Client: The target is bacterial small ribosomal subunit protein bS20: MPIIKSALKKQRVDKRRTSQNLLARGRLKTAVKEARANPGSESLKSLYSAMDRAVKHHLVNKGHAARLKSRVSKISKK

The starting minibinder is: SPEEELKSLIRANERVADTFGIQFLETGSDVAMEKMIELHHYIDIFMDAYSKLSKEGDEEGLKIYVEQAKIVLDYFRAQQ

Here is the predicted structure of the unmutated complex.
């Protein structure tokens, strides 16, 4: 993926590379794994919170997070 | 027009990112999560360029980003 690499890499690094982005990624990974292993209102709440954090730190956009939340609702049905 | 073409390619890339997001939710795959996130960074770059270059009327710049958005789309589609 090299064609726009230098310009996109610089802009991406300037916006993304913080310790907060690493934490938000970890929270998202953990929340999804927990919701899959132990479905329920508590794990769903944690997953929604992790998605909101991911939007705040620009890992996903707001529209995508809304679509993921809708998909999680279906998966979490008993 | 290159403006409308870039807008269409941004939407196509968003659909691919949604697919990686669904894979992540359904399987817990760290790889799918990272592809979703990486593609969103490209999408943000394309949206920023779309807004700026359309406002400036820079059709040559829009054409460059159309080419880039096609390359990114093909790259991520091949990884599905």
């Amino acid at each position: 993926m090299p064609i726009i690499k230098s310009a996109l890499k610089k802009q991406r690094v300037d916006k993304r590379r913080t310790s907060q982005n690493l934490l938000a990624r970890g929270r998202l990974k953990t929340a999804v794994k927990e919701a899959r292993a132990n479905p329920g209102s508590e794990s769903l709440k944690s997953l929604y919170s992790a998605m909101d954090r991911a939007v705040k730190h620009h890992l996903v956009n707001k529209g995508h997070a809304a679509r993921l939340k809708s998909r999680v609702s279906k998966i979490s049905k008993k | 027009s290159p403006e409308e073409e870039l807008k269409s390619l941004i939407r196509a890339n968003e659909r691919v990112a949604d697919t990686f997001g669904i894979q992540f939710l359904e399987t817990g795959s760290d790889v799918a999560m990272e592809k979703m996130i990486e593609l969103h960074h490209y999408i943000d770059i394309f949206m920023d360029a779309y807004s700026k270059l359309s406002k400036e009327g820079d059709e040559e710049g829009l054409k460059i980003y159309v080419e880039q958005a096609k390359i990114v789309l093909d790259y991520f589609r091949a990884q599905q």

Consultant: All structures and binding effects here come from computation, not measurement.

Client: The first step makes binder mutations Glu14Lys, Phe24Asn and Ile71Leu. Phe24 rests on target Leu28 and Val32, Ile71 meets target Ile3, and Glu14 has no steady partner. Tighter or looser binding?

Consultant: Looser, by prediction, with no reliable pose. Losing Phe24's hydrophobic contact may matter, but the three effects cannot be separated.

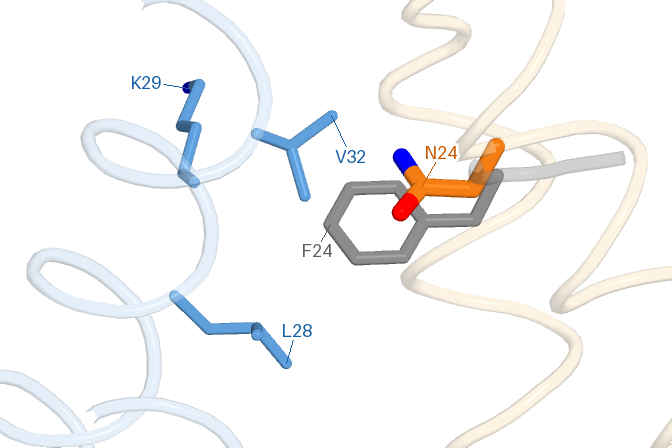
Phe24Asn near target Leu28, Lys29 and Val32, with the old side chain gray, the new one orange and target residues blue. Only one of the repeated predictions is pictured each time, with dashes for its possible hydrogen bonds; only those that persist from model to model count as bonds in the text.

Client: Gly21 grazes target His64 and Leu68. In what direction, if any, would Gly21Ser with Phe24Met move binding?

Consultant: Predicted binding stays about level. Ser21 remains marginal, while Met24 lies against target Val32 and Leu68, suggesting that this hydrophobic patch does not require an aromatic ring.

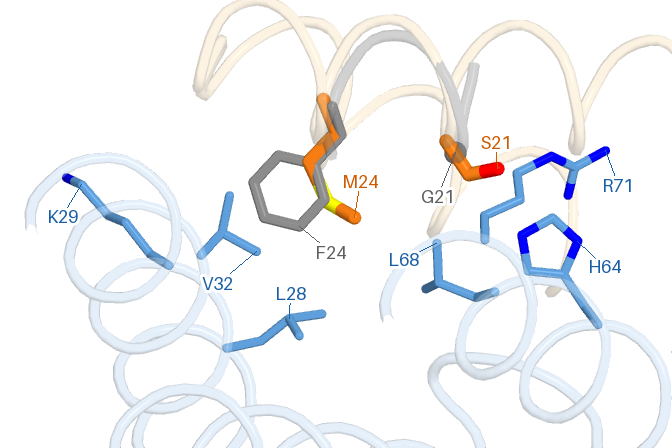
Gly21Ser and Phe24Met near target Leu28, Val32, His64 and Leu68.

Client: Ile37 contacts target Arg25 and Leu59; His40 contacts target Val60, Asn61 and His64. How would you classify Ile37Trp with His40Leu, both in helix 2?

Consultant: Strongly affinity-reducing in the model, with no dependable pose. Tryptophan may be too bulky, or leucine may suit the polar neighbours poorly.

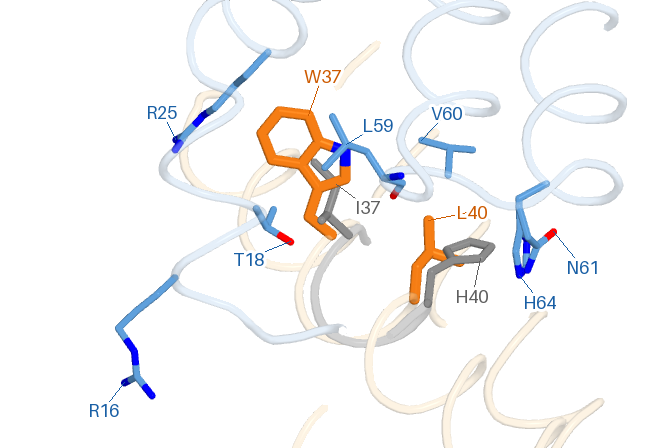
Ile37Trp and His40Leu near target Arg25, Leu59, Asn61 and His64.

Client: Leu25 nestles against target Leu68, Arg71 and Val72; Asp48 has no lasting contact. Could you explain how Leu25Gln with Asp48Pro affects recognition?

Consultant: Predicted recognition suffers badly, and the binder's placement is uncertain. Glutamine may spoil a hydrophobic contact, and proline could disrupt helix 2.

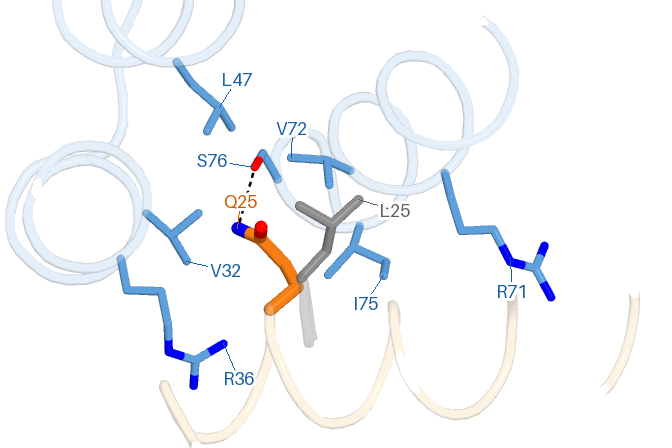
Leu25Gln near target Val32, Arg71, Val72 and Ile75.

Client: Glu26 forms a salt bridge with target Arg71 and a backbone hydrogen bond to target Arg36. Should Glu26Ser with His40Arg be avoided?

Consultant: Not necessarily; the prediction is neutral. Ser26 keeps only the backbone bond. Arg40 still meets target Val60 and Asn61 but approaches the like-charged target Arg67, which gains a salt bridge with binder Glu14. Gains and losses may cancel.

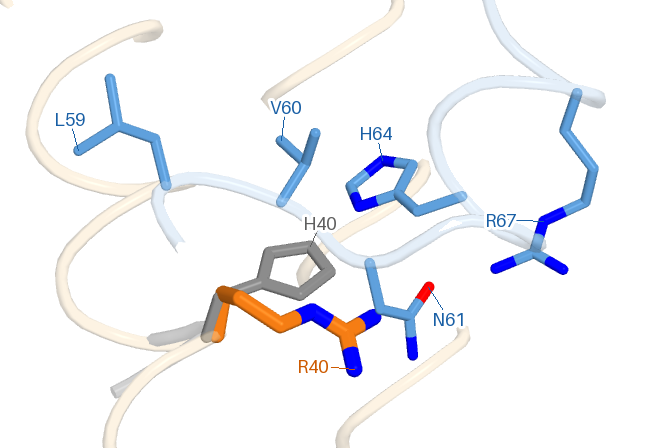
His40Arg near target Val60, Asn61, His64 and Arg67.

Client: His41 touches target Arg16, and Gln68 touches target Ile3 and Ile4. Tighter or looser after His41Glu and Gln68Glu?

Consultant: Neither, really, as modelled. Glu41 only brushes target Asp14 and Arg25, while Glu68 keeps target Ile4 and hydrogen-bonds to target Ser6. Both positions seem to tolerate an acid.

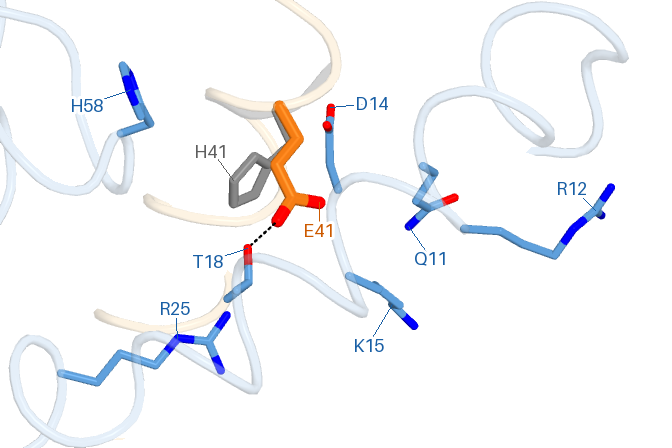
His41Glu near target Gln11, Asp14 and Arg25.

Client: Asp18 hydrogen-bonds to target His64 and pairs with target Arg67; Met36 leans on target Val60 and His64. Which way would Asp18Asn with Met36Asn move binding?

Consultant: Sharply downward, the prediction says, without a trustworthy pose. Removing either the charge facing Arg67 or methionine's nonpolar surface could be responsible.

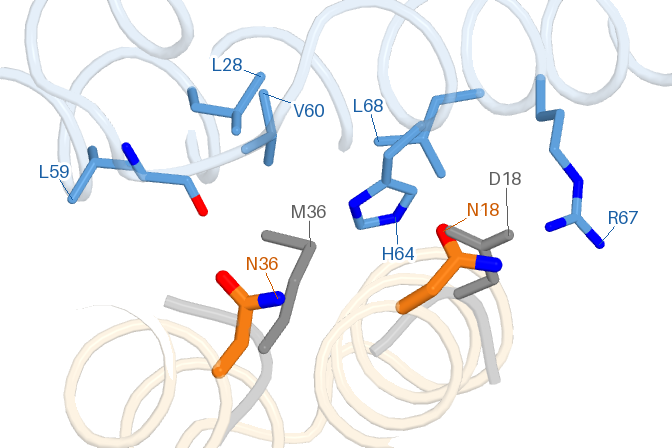
Asp18Asn and Met36Asn near target Val60, His64 and Arg67.

Client: Ala17 skims target His64, Leu25 sits against target Leu68, Arg71 and Val72, and Thr27's backbone bonds to target Arg36. Classify the combination of Ala17Lys, Leu25Ala and Thr27Asp.

Consultant: Predicted to be strongly affinity-reducing, with no settled arrangement. Alanine probably cannot fill leucine's space, though the other mutations may contribute.

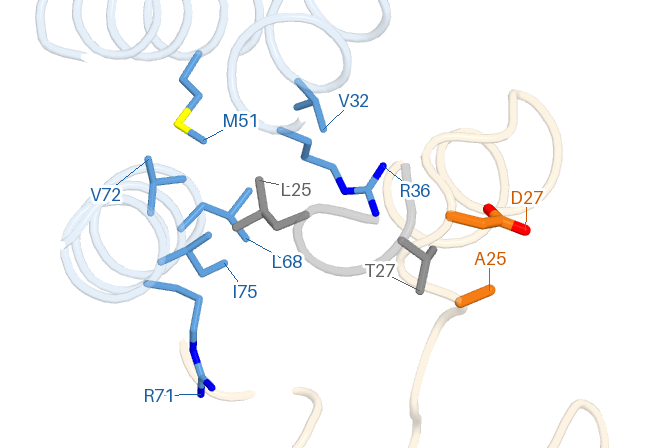
Leu25Ala and Thr27Asp laid onto the incumbent's pose, near target Arg36, Leu68 and Val72.

Client: Phe24 covers target Leu28 and Val32, while Asp44 hardly reaches target His58. I wonder what Phe24Arg with Asp44Met does to recognition.

Consultant: Modelled recognition suffers greatly, and no convincing pose emerges. A charge on that hydrophobic patch is a plausible cause.

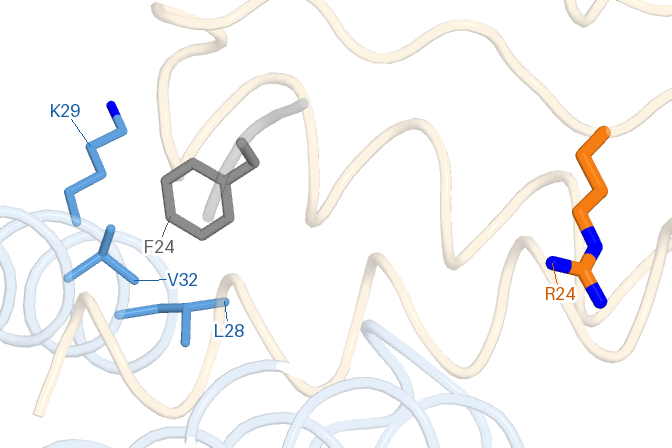
Phe24Arg laid onto the incumbent's pose, near target Leu28, Lys29 and Val32.

Client: Ile22, in helix 1 with Phe24, lies along target Arg71. Should Ile22Asp with Phe24Leu be avoided?

Consultant: No, the pair boosts predicted binding, and this variant replaces the starting design as the incumbent. Asp22 forms a salt bridge with target Arg71 and touches target Lys74, while Leu24 retains target Val32. Binder Asp30 also pairs with target Lys29, though Asp18 loses its bond to target His64. An acid likely suits this basic surface, but neither mutation is tested alone.

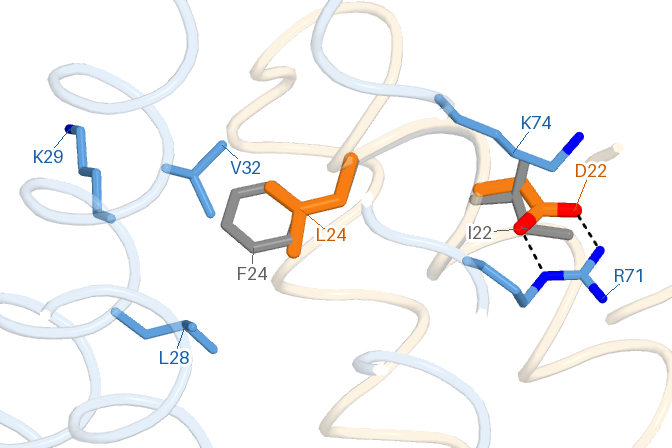
Ile22Asp and Phe24Leu near target Val32, Arg71 and Lys74.

Client: In this incumbent, Ile45 contacts target Ser6 and Lys10, and Gln68 contacts target Ile4. Tighter or looser after Ile45Thr and Gln68Asn?

Consultant: Neither, by prediction, so this step is not kept. Thr45 just grazes target Gln11, and Asn68 stays on Ile4. Ile45's contacts appear dispensable or replaceable.

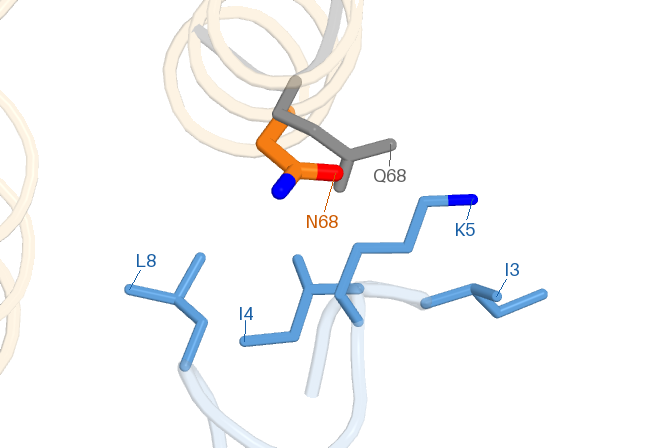
Gln68Asn near target Ile3, Ile4, Lys5 and Leu8.

Client: His40 now touches target Val60 and hydrogen-bonds to target His64; Met47 scarcely meets target Asn61. In what direction would His40Asn with Met47Arg move binding?

Consultant: Upward in the model, and both join the incumbent. Asn40 keeps those contacts and adds hydrogen bonds to target Asn61, including its backbone. Arg47 finds no steady partner, and binder Asp18 regains its bond to His64. The compact amide, able to donate and accept hydrogen bonds, may fit this loop well, although Arg47 could also contribute.

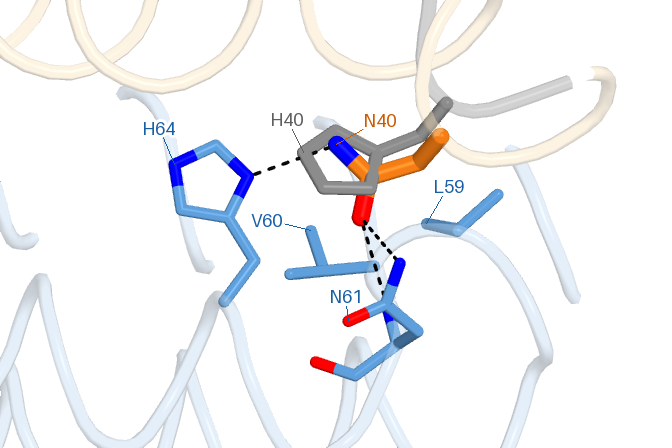
His40Asn near target Leu59, Val60, Asn61 and His64.

Client: Met33 rests on target Leu28 and Lys29, Gln68 now touches target Ile3, and Glu59 has no stable contact. Classify Met33Phe with Glu59Asp and Gln68Lys.

Consultant: Affinity-enhancing, as computed, and all three carry forward. Phe33 spans target Arg25, Leu28 and Lys29, while binder Asp30 switches its salt bridge to target Lys33. Asp59 and Lys68 make no steady contact. The ring may cover the target helix more fully, but this step does not isolate it.

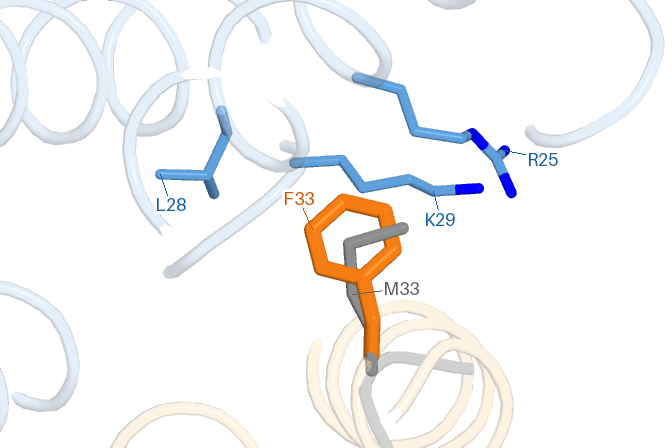
Met33Phe near target Arg25, Leu28 and Lys29.

Client: His41 now meets target Gln11, and binder Val72 brushes target Leu8. Help me understand recognition after His41Tyr and Val72Glu.

Consultant: Predicted recognition suffers. The pose shifts, Tyr41 lies against target Val13 and Arg17, and Glu72 has no steady partner. Binder Asn40 loses a hydrogen bond to target Asn61, and Tyr42 leaves target Leu8, so the shift may cost more than it gains.

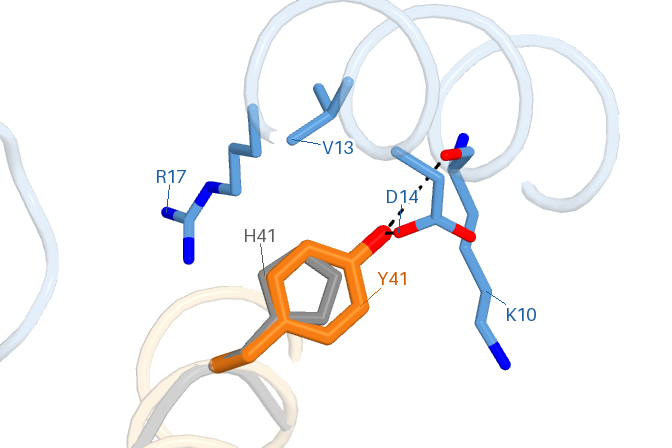
His41Tyr near target Val13 and Arg17, with the old binder laid onto the new pose.

Client: Leu24 touches target Val32, and Thr27's backbone bonds to target Arg36. Should Leu24Asp with Thr27Gln be avoided?

Consultant: Yes, expected binding drops steeply. Asp24 gives up Val32 for a backbone bond to Arg36, while binder positions 25, 26 and 27 lose theirs. Lost hydrophobic contact and a disturbed helix end may both matter.

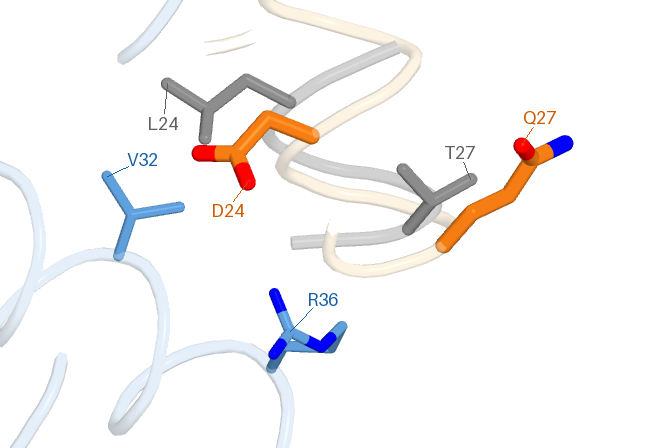
Leu24Asp and Thr27Gln near target Val32 and Arg36.

Client: Leu25 still contacts target Leu68, Arg71 and Val72, and Ile71 meets target Ile4. Tighter or looser after Leu25Asp and Ile71Leu?

Consultant: Far looser, by prediction. Asp25 gains a salt bridge with target Arg71 and a hydrogen bond to target His64, but abandons Leu68 and Val72. Leu71 only skims target Ile4 and Ala7. The new polar contacts apparently cannot replace the hydrophobic ones.

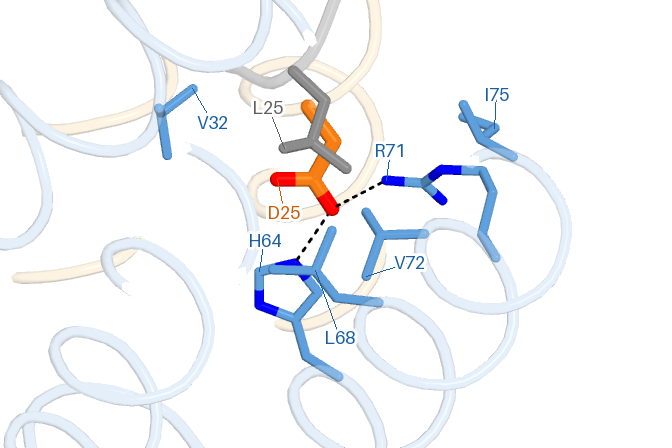
Leu25Asp near target His64, Leu68, Arg71 and Val72.

Client: Which design comes out best overall?

Consultant: The one carrying Ile22Asp, Phe24Leu, Met33Phe, His40Asn, Met47Arg, Glu59Asp and Gln68Lys. It is predicted to bind far better than the start, with a confidently modelled interface.

Its sequence is: SPEEELKSLIRANERVADTFGDQLLETGSDVAFEKMIELNHYIDIFRDAYSKLSKEGDDEGLKIYVEKAKIVLDYFRAQQ

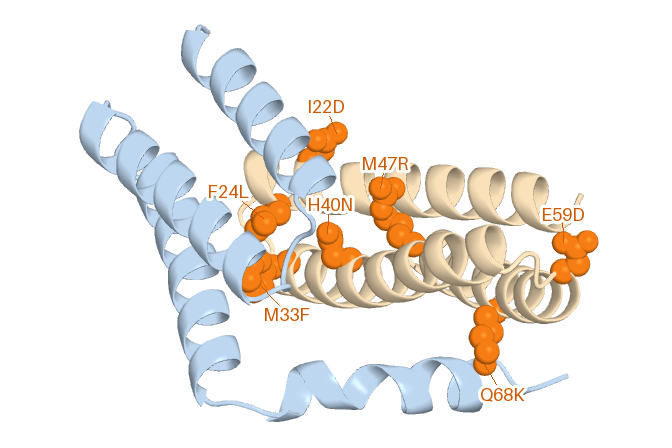
The final complex, with the target pale blue, the binder pale orange and side chains that differ from the start as orange spheres.

Client: What does this target want from a binder?

Consultant: The predictions favor hydrophobic contacts bordered by acids, mainly on binder helices 1 and 2, though individual roles are inferred from grouped mutations. Leu24 covers target Val32, Leu25 covers target Leu68 and Val72, and Phe33 covers target Leu28. Met36 and Ile37 add nonpolar contact with target His64 and Leu59.

Around them, binder Asp18, Asp22, Asp30 and Glu34 pair with target Arg67, Arg71, Lys33 and Arg25, respectively. A small amide at binder position 40 suits target Asn61 and His64, and the backbone at the end of helix 1 holds target Arg36. Binder position 68 accepts varied polar residues.

The predictions disfavor variants with polar or charged side chains at binder positions 24 or 25, or alanine at 25. They also argue against proline in helix 2, and against the pairs Asp18Asn with Met36Asn, Ile37Trp with His40Leu, and His41Tyr with Val72Glu.